# Substitutions in a minibinder against a *Pseudomonas* Ig-like domain protein

The target is a bacterial Ig-like domain-containing protein from *Pseudomonas*.

Target sequence: MSTRDEQISQPPPAPTITYPEQGSTTGPATLLLGSGIPDALVQVWNIENTHSLGAGKVSANGRWAFSISGAQAQGQQRIHAHQTYAGNTSQWSDERAYEVRLRPAIDVPLVLKPIEGAQVDAPPVFSGDVTRAEGFVSIFDLDTGLEIARAGVENDRKWATPAEHRLPVGQYRISAVHNIAGETSDWGRVRTFTVAARTGDELLGVARLRALTQNALRKISSIWR

Starting minibinder: SFKNMSFEEQVDVMVKILRELKKEMEEEGLFSDKEIKAEVKYAARQALNINLGYNPEAAKEYNSPEKRREKVEEILKRVN

All structures and outcomes described here are computed predictions, and none is an experimental measurement.

## Trial 1: E57A

Glu57, in the binder's third helix, has no lasting contact with the target. Predicted affinity following E57A turns out essentially unchanged. Alanine makes no stable contact either, which probably explains the indifference. The starting sequence remains the working design, on which the next substitution is made.

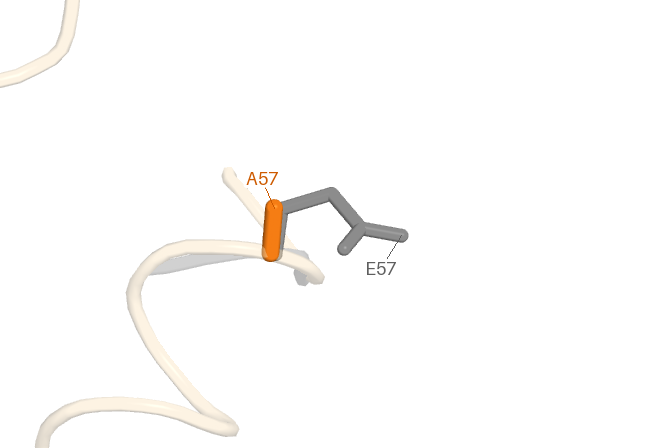
E57A, with no target residue near enough to draw; close-ups show old side chains in gray, new ones in orange and target residues in blue. Each close-up shows one of several predicted models, with close polar atoms joined by dashes; some don't hold up in repeat predictions, and the text doesn't count them.

## Trial 2: E39T

Glu39, in the binder's second helix, lies against target Leu209, Arg210 and Thr213, forming a salt bridge with the arginine and a hydrogen bond with the threonine. As far as binding the target goes, E39T is predicted to be detrimental. The variant has no reliable placement and is dropped. Threonine likely lacks the reach and charge to engage Arg210.

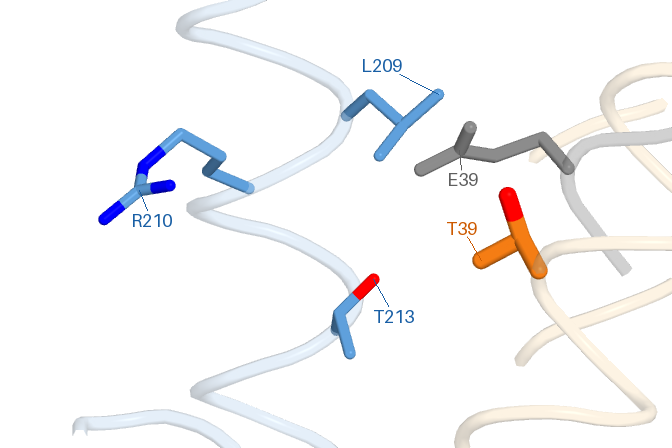
E39T beside target Leu209, Arg210 and Thr213.

## Trial 3: F31W and E39G

Phe31, in a binder loop, rests on target Gly205, Arg208 and Leu209, while binder Glu39 pairs with target Arg210. Against the target, F31W with E39G makes for a worse predicted binder, and the pair is discarded. Its contacts are too uncertain to read. Glycine removes the salt bridge and can loosen a helix, but this trial alone cannot apportion blame.

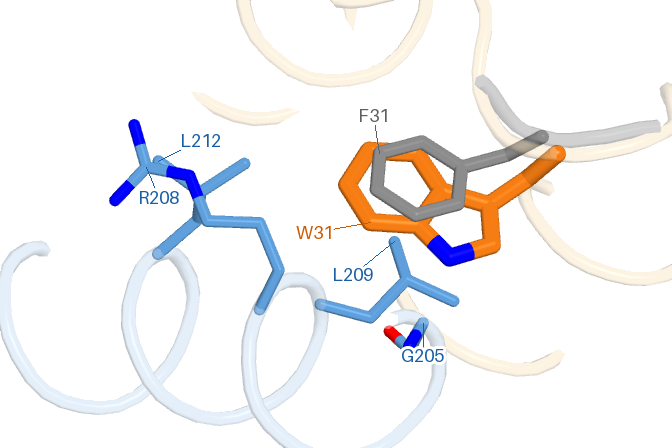
F31W overlaid on the earlier pose, with target Gly205, Arg208, Leu209 and Leu212.

## Trial 4: E39D and Y42F

Binder Glu39 and Tyr42, a helical turn apart, both touch target Arg210 and Thr213. Computed affinity following E39D and Y42F turns out lower, so neither is kept. No trustworthy pose emerges. Aspartate preserves the charge, suggesting that its shorter reach, the missing tyrosine hydroxyl, or both are responsible.

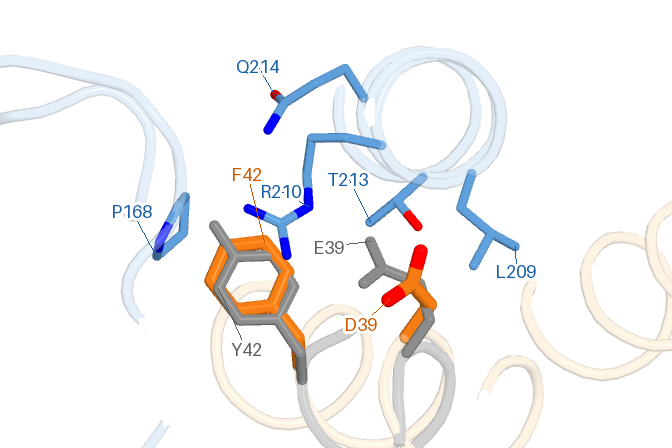
E39D and Y42F overlaid on the earlier pose, near target Pro168, Leu209, Arg210, Thr213 and Gln214.

## Trial 5: N4D and N51V

The binder's loop residue Asn4 has no steady partner, whereas its second-helix Asn51 leans on target Trp224 and hydrogen-bonds to it. For modelled binding, N4D with N51V is roughly neutral, and the working design stands. Asp4 stays free, and Val51 only grazes target Ile220 and Trp224. The hydrogen bond may be dispensable, or offset by a new one from binder Arg45 to the backbone of target Thr144.

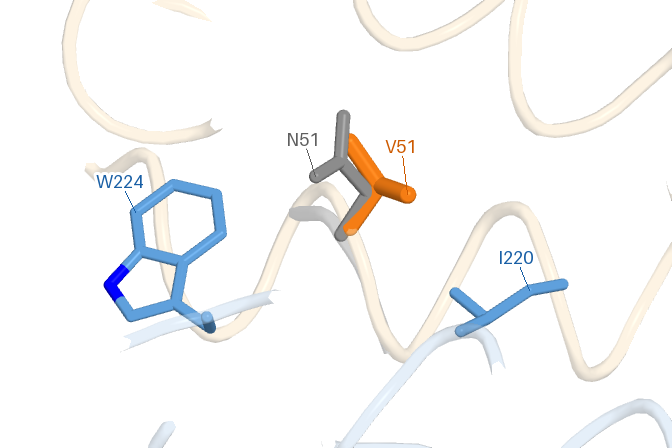
N51V beside target Ile220 and Trp224.

## Trial 6: F31K and Y42Q

Binder Phe31 covers target Gly205, Arg208 and Leu209, and binder Tyr42 meets target Arg210 and Thr213. F31K with Y42Q is expected to make a worse binder and is set aside. The variant cannot be placed with confidence. Trading aromatic rings for flexible polar chains plausibly costs packing, and target Arg208 may repel the lysine.

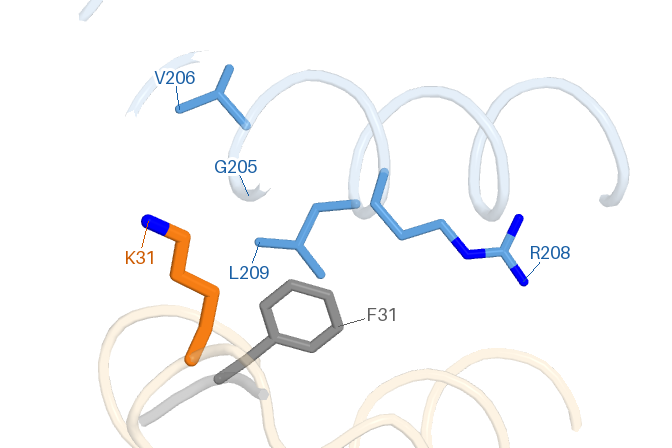
F31K overlaid on the earlier pose, with target Gly205, Val206, Arg208 and Leu209.

## Trial 7: E39L and G53Y

In the binder's second helix, Glu39 bonds to target Arg210 and Thr213, while Gly53 skims target Ser35, Gly36, Ile37, Gly62 and Gln83. Predicted affinity following E39L and G53Y turns out far lower, and both are rejected. There is no dependable pose to inspect. Leucine cannot make glutamate's polar bonds, and tyrosine may be too bulky for glycine's place.

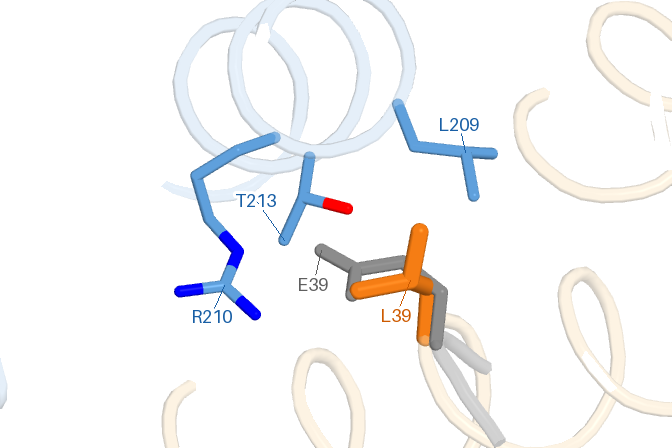
E39L overlaid on the earlier pose, with target Leu209, Arg210 and Thr213.

## Trial 8: E39V

This substitution changes only binder Glu39, the partner of target Leu209, Arg210 and Thr213. As far as computed binding goes, E39V is detrimental, so glutamate stays. The binding mode is again unresolved. Since both valine and threonine fall short on their own, the position seems to need a long acidic side chain.

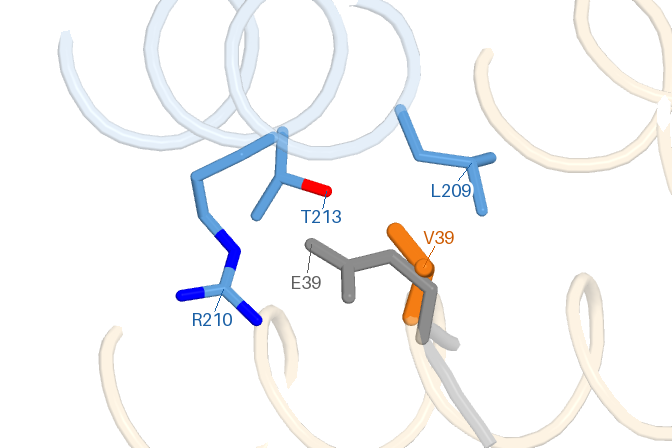
E39V overlaid on the earlier pose, with target Leu209, Arg210 and Thr213.

## Trial 9: E24D and E28K

In the binder's first helix, Glu24 brushes target Leu212, and Glu28 touches that leucine and forms a salt bridge with target Arg208. E24D with E28K leaves predicted binding about the same and is not adopted. Asp24 still brushes Leu212, and Lys28 keeps its contact there but loses the bridge. That bridge therefore appears to contribute little.

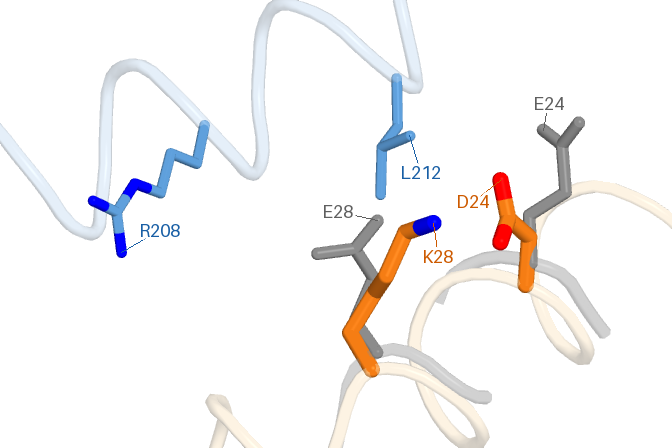
E24D and E28K beside target Arg208 and Leu212.

## Trial 10: F31W

Binder Phe31, which sits on target Gly205, Arg208 and Leu209, is now replaced by itself. Predicted affinity following F31W turns out higher, and the variant becomes the working design. Trp31 retains Arg208 and Leu209, reaches target Leu212 and hydrogen-bonds to the Gly205 backbone. The likely advantage is the indole, which offers a broader surface and an NH donor that phenylalanine lacks. In hindsight, E39G is the probable liability in trial 3.

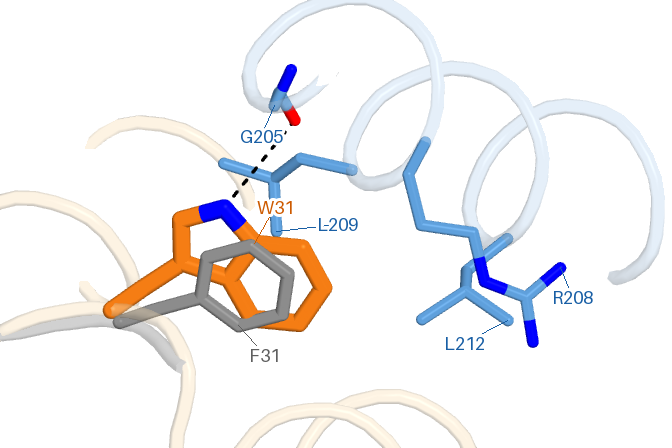
F31W among target Gly205, Arg208, Leu209 and Leu212.

## Trial 11: I17W

Ile17, in the binder's first helix, nestles against target Ala216 and Ile220. For binding the target, I17W is modelled as detrimental and is not retained. Tryptophan touches target Lys219 and Ile220 but loses Ala216. Its large ring probably cannot settle into the space beside that small residue.

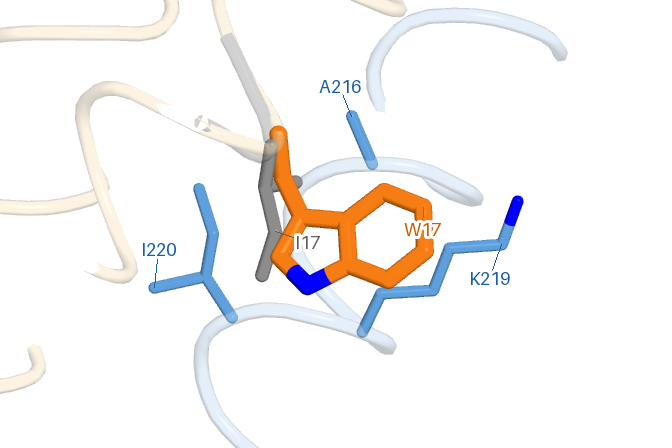
I17W beside target Ala216, Lys219 and Ile220.

## Trial 12: F2M and Q10R

The binder's loop residue Phe2 contacts target Ile223 and Trp224, and its first-helix Gln10 also meets Trp224. F2M with Q10R makes for a worse predicted binder and is dropped. Met2 merely grazes target Arg225, while Arg10 stays on Trp224. The binder shifts, and its Asn51 loses the hydrogen bond to Trp224. Lost aromatic packing is a plausible cause, although the arginine could share responsibility.

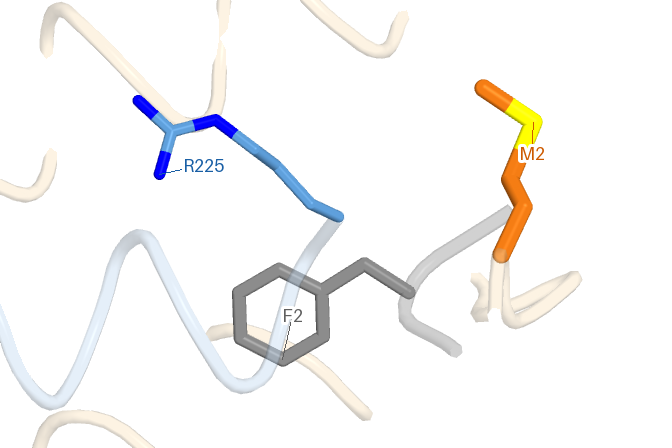
F2M beside target Arg225.

## Trial 13: K34D and N51T

In the binder's second helix, Lys34 has no persistent target contact, and Asn51 hydrogen-bonds to target Trp224. Computed affinity following K34D and N51T turns out higher, and both join the working design. Asp34 lightly touches target Lys113, Val125, Ser127 and Ala160, while Thr51 preserves the bond and packing with Trp224. Binder Met5 and Val13 now reach Trp224 too, and binder Glu66 pairs with target Arg150. An acid may suit the neighborhood of Lys113, and threonine may fit the tryptophan more snugly, but neither effect is isolated.

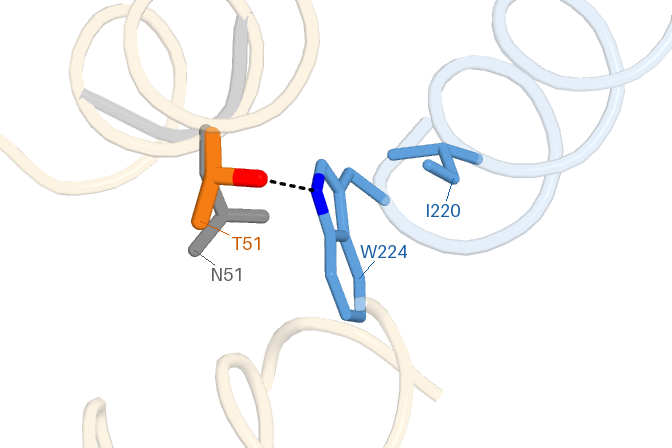
N51T beside target Ile220 and Trp224.

## Trial 14: I17S and Y54I

Binder Ile17 now contacts target Ala216, Lys219 and Ile220, while Tyr54, in the binder's second helix, lies against target Trp224 and Arg225. As far as predicted binding goes, I17S with Y54I is detrimental, and neither is kept. Of those partners, Ser17 retains only Ile220 and Ile54 only Trp224, and binder Thr51 loses its hydrogen bond. The smaller side chains probably leave the target helix less well covered.

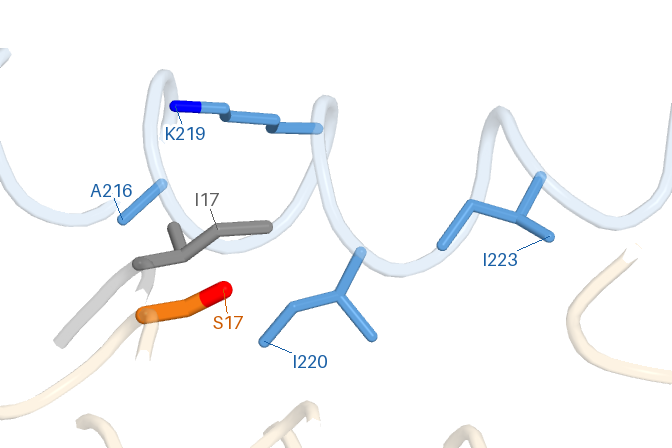
I17S beside target Ala216, Lys219, Ile220 and Ile223.

## Trial 15: W31F

Binder Trp31 bonds to the backbone of target Gly205 and spans target Arg208, Leu209 and Leu212. Against the target, W31F makes for a worse modelled binder, so tryptophan stays. Phenylalanine keeps Gly205, Arg208 and Leu209 as neighbors but gives up the hydrogen bond and Leu212, supporting the interpretation of trial 10.

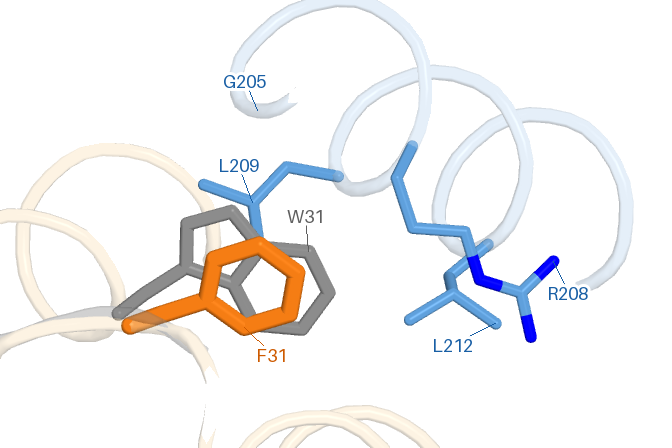
W31F among target Gly205, Arg208, Leu209 and Leu212.

## Trial 16: K37H

Lys37, in the binder's second helix, forms a salt bridge with target Glu154. Expected affinity following K37H is about unchanged, and the working design keeps lysine. Histidine finds no stable partner. The bridge probably adds little, as is common when water competes for the charges.

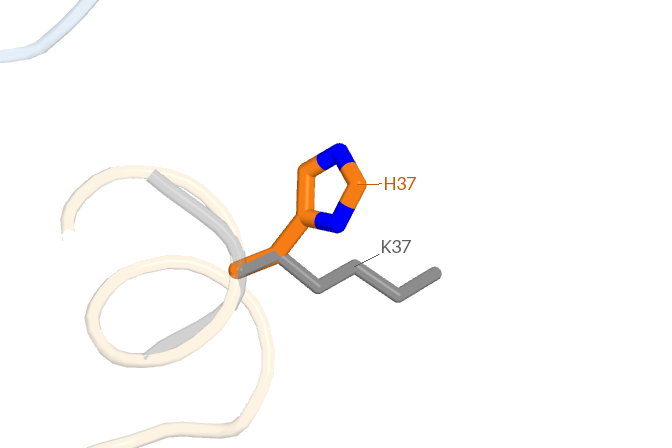
K37H, with no target residue near enough to draw.

## Trial 17: V13S and I17L

In the binder's first helix, Val13 touches target Trp224, and Ile17 meets target Ala216, Lys219 and Ile220. For binding the target, V13S with I17L is predicted to be detrimental and is discarded. Ser13 still reaches Trp224, but Leu17 loses Ala216, as tryptophan and serine do at this position. Isoleucine's shape may matter, though a polar residue at binder position 13 could also be costly.

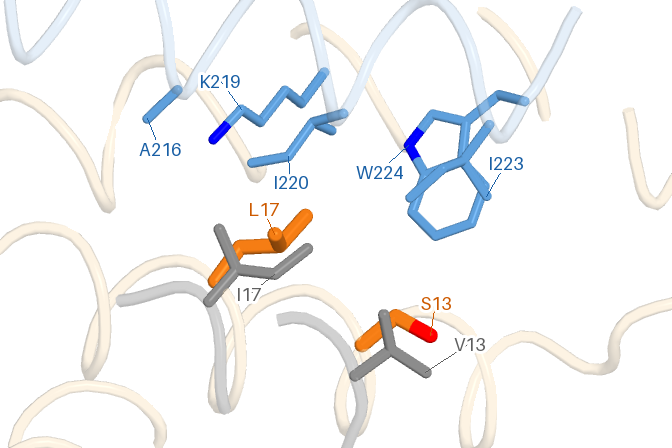
V13S and I17L beside target Ala216, Lys219, Ile220, Ile223 and Trp224.

## Trial 18: K41F

Lys41, in the binder's second helix, hydrogen-bonds to target Thr161 and the backbone of target Arg150. Against the target, K41F makes for a better predicted binder and is carried forward. Phe41 rests on target Pro162 and Glu164, and the binder repositions. Its Tyr42 leaves target Arg210 and Thr213 for His165 and the Ala163 backbone. Binder Glu39 gains a salt bridge with target Arg166, while binder Glu66 loses its bridge to Arg150. Aromatic rings stack well on proline, so the gain may reflect both that contact and the rearrangement.

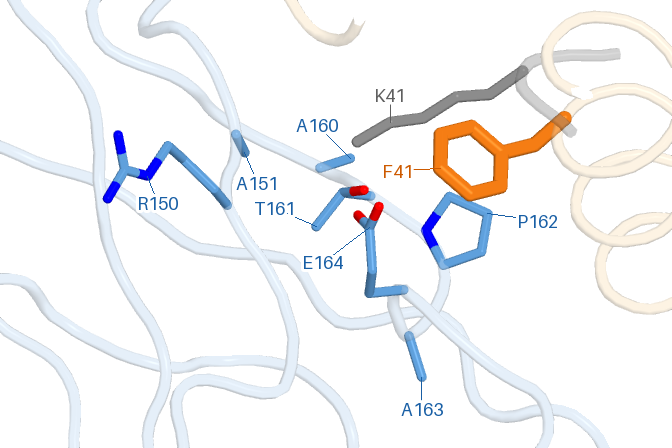
K41F near target Arg150, Thr161, Pro162 and Glu164.

## The resulting design

The best design overall carries F31W, K34D, K41F and N51T. It is predicted to bind far better than the start, with a confidently modelled interface.

Final sequence: SFKNMSFEEQVDVMVKILRELKKEMEEEGLWSDDEIKAEVFYAARQALNITLGYNPEAAKEYNSPEKRREKVEEILKRVN

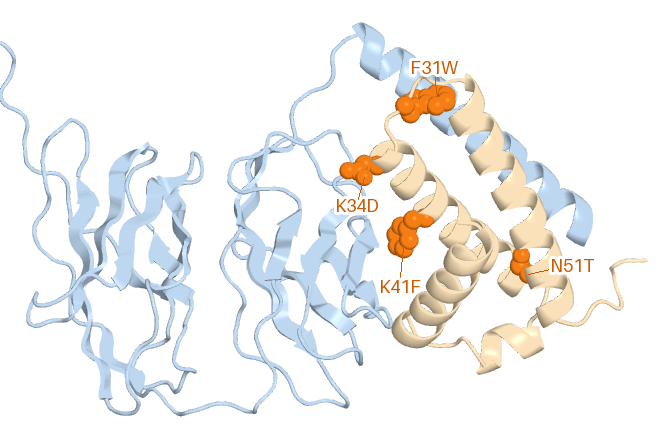
The final complex, with the target in pale blue, the binder in pale orange and the substituted side chains as orange spheres.

## What this target wants from a binder

The predictions favor close packing along the target helix from Gly205 to Trp224. At one end, they prefer tryptophan at binder position 31, offering a broad ring and a hydrogen bond to the target backbone. In the middle, they favor glutamate at binder position 39, reaching target Arg210, Thr213 and Arg166, and isoleucine at binder position 17, fitting against target Ala216 and Ile220. At the other end, binder Phe2, Val13, Thr51 and Tyr54 gather around target Trp224, although the evidence for these residues, as for binder Asp34, comes only from paired substitutions. Beside the helix, the predictions favor phenylalanine at binder position 41, against target Pro162.

They disfavor shortening or neutralizing binder Glu39, reshaping binder Ile17, and stripping aromatic rings from the interface. The salt bridges from binder Glu28 and Lys37 appear much less important to predicted binding.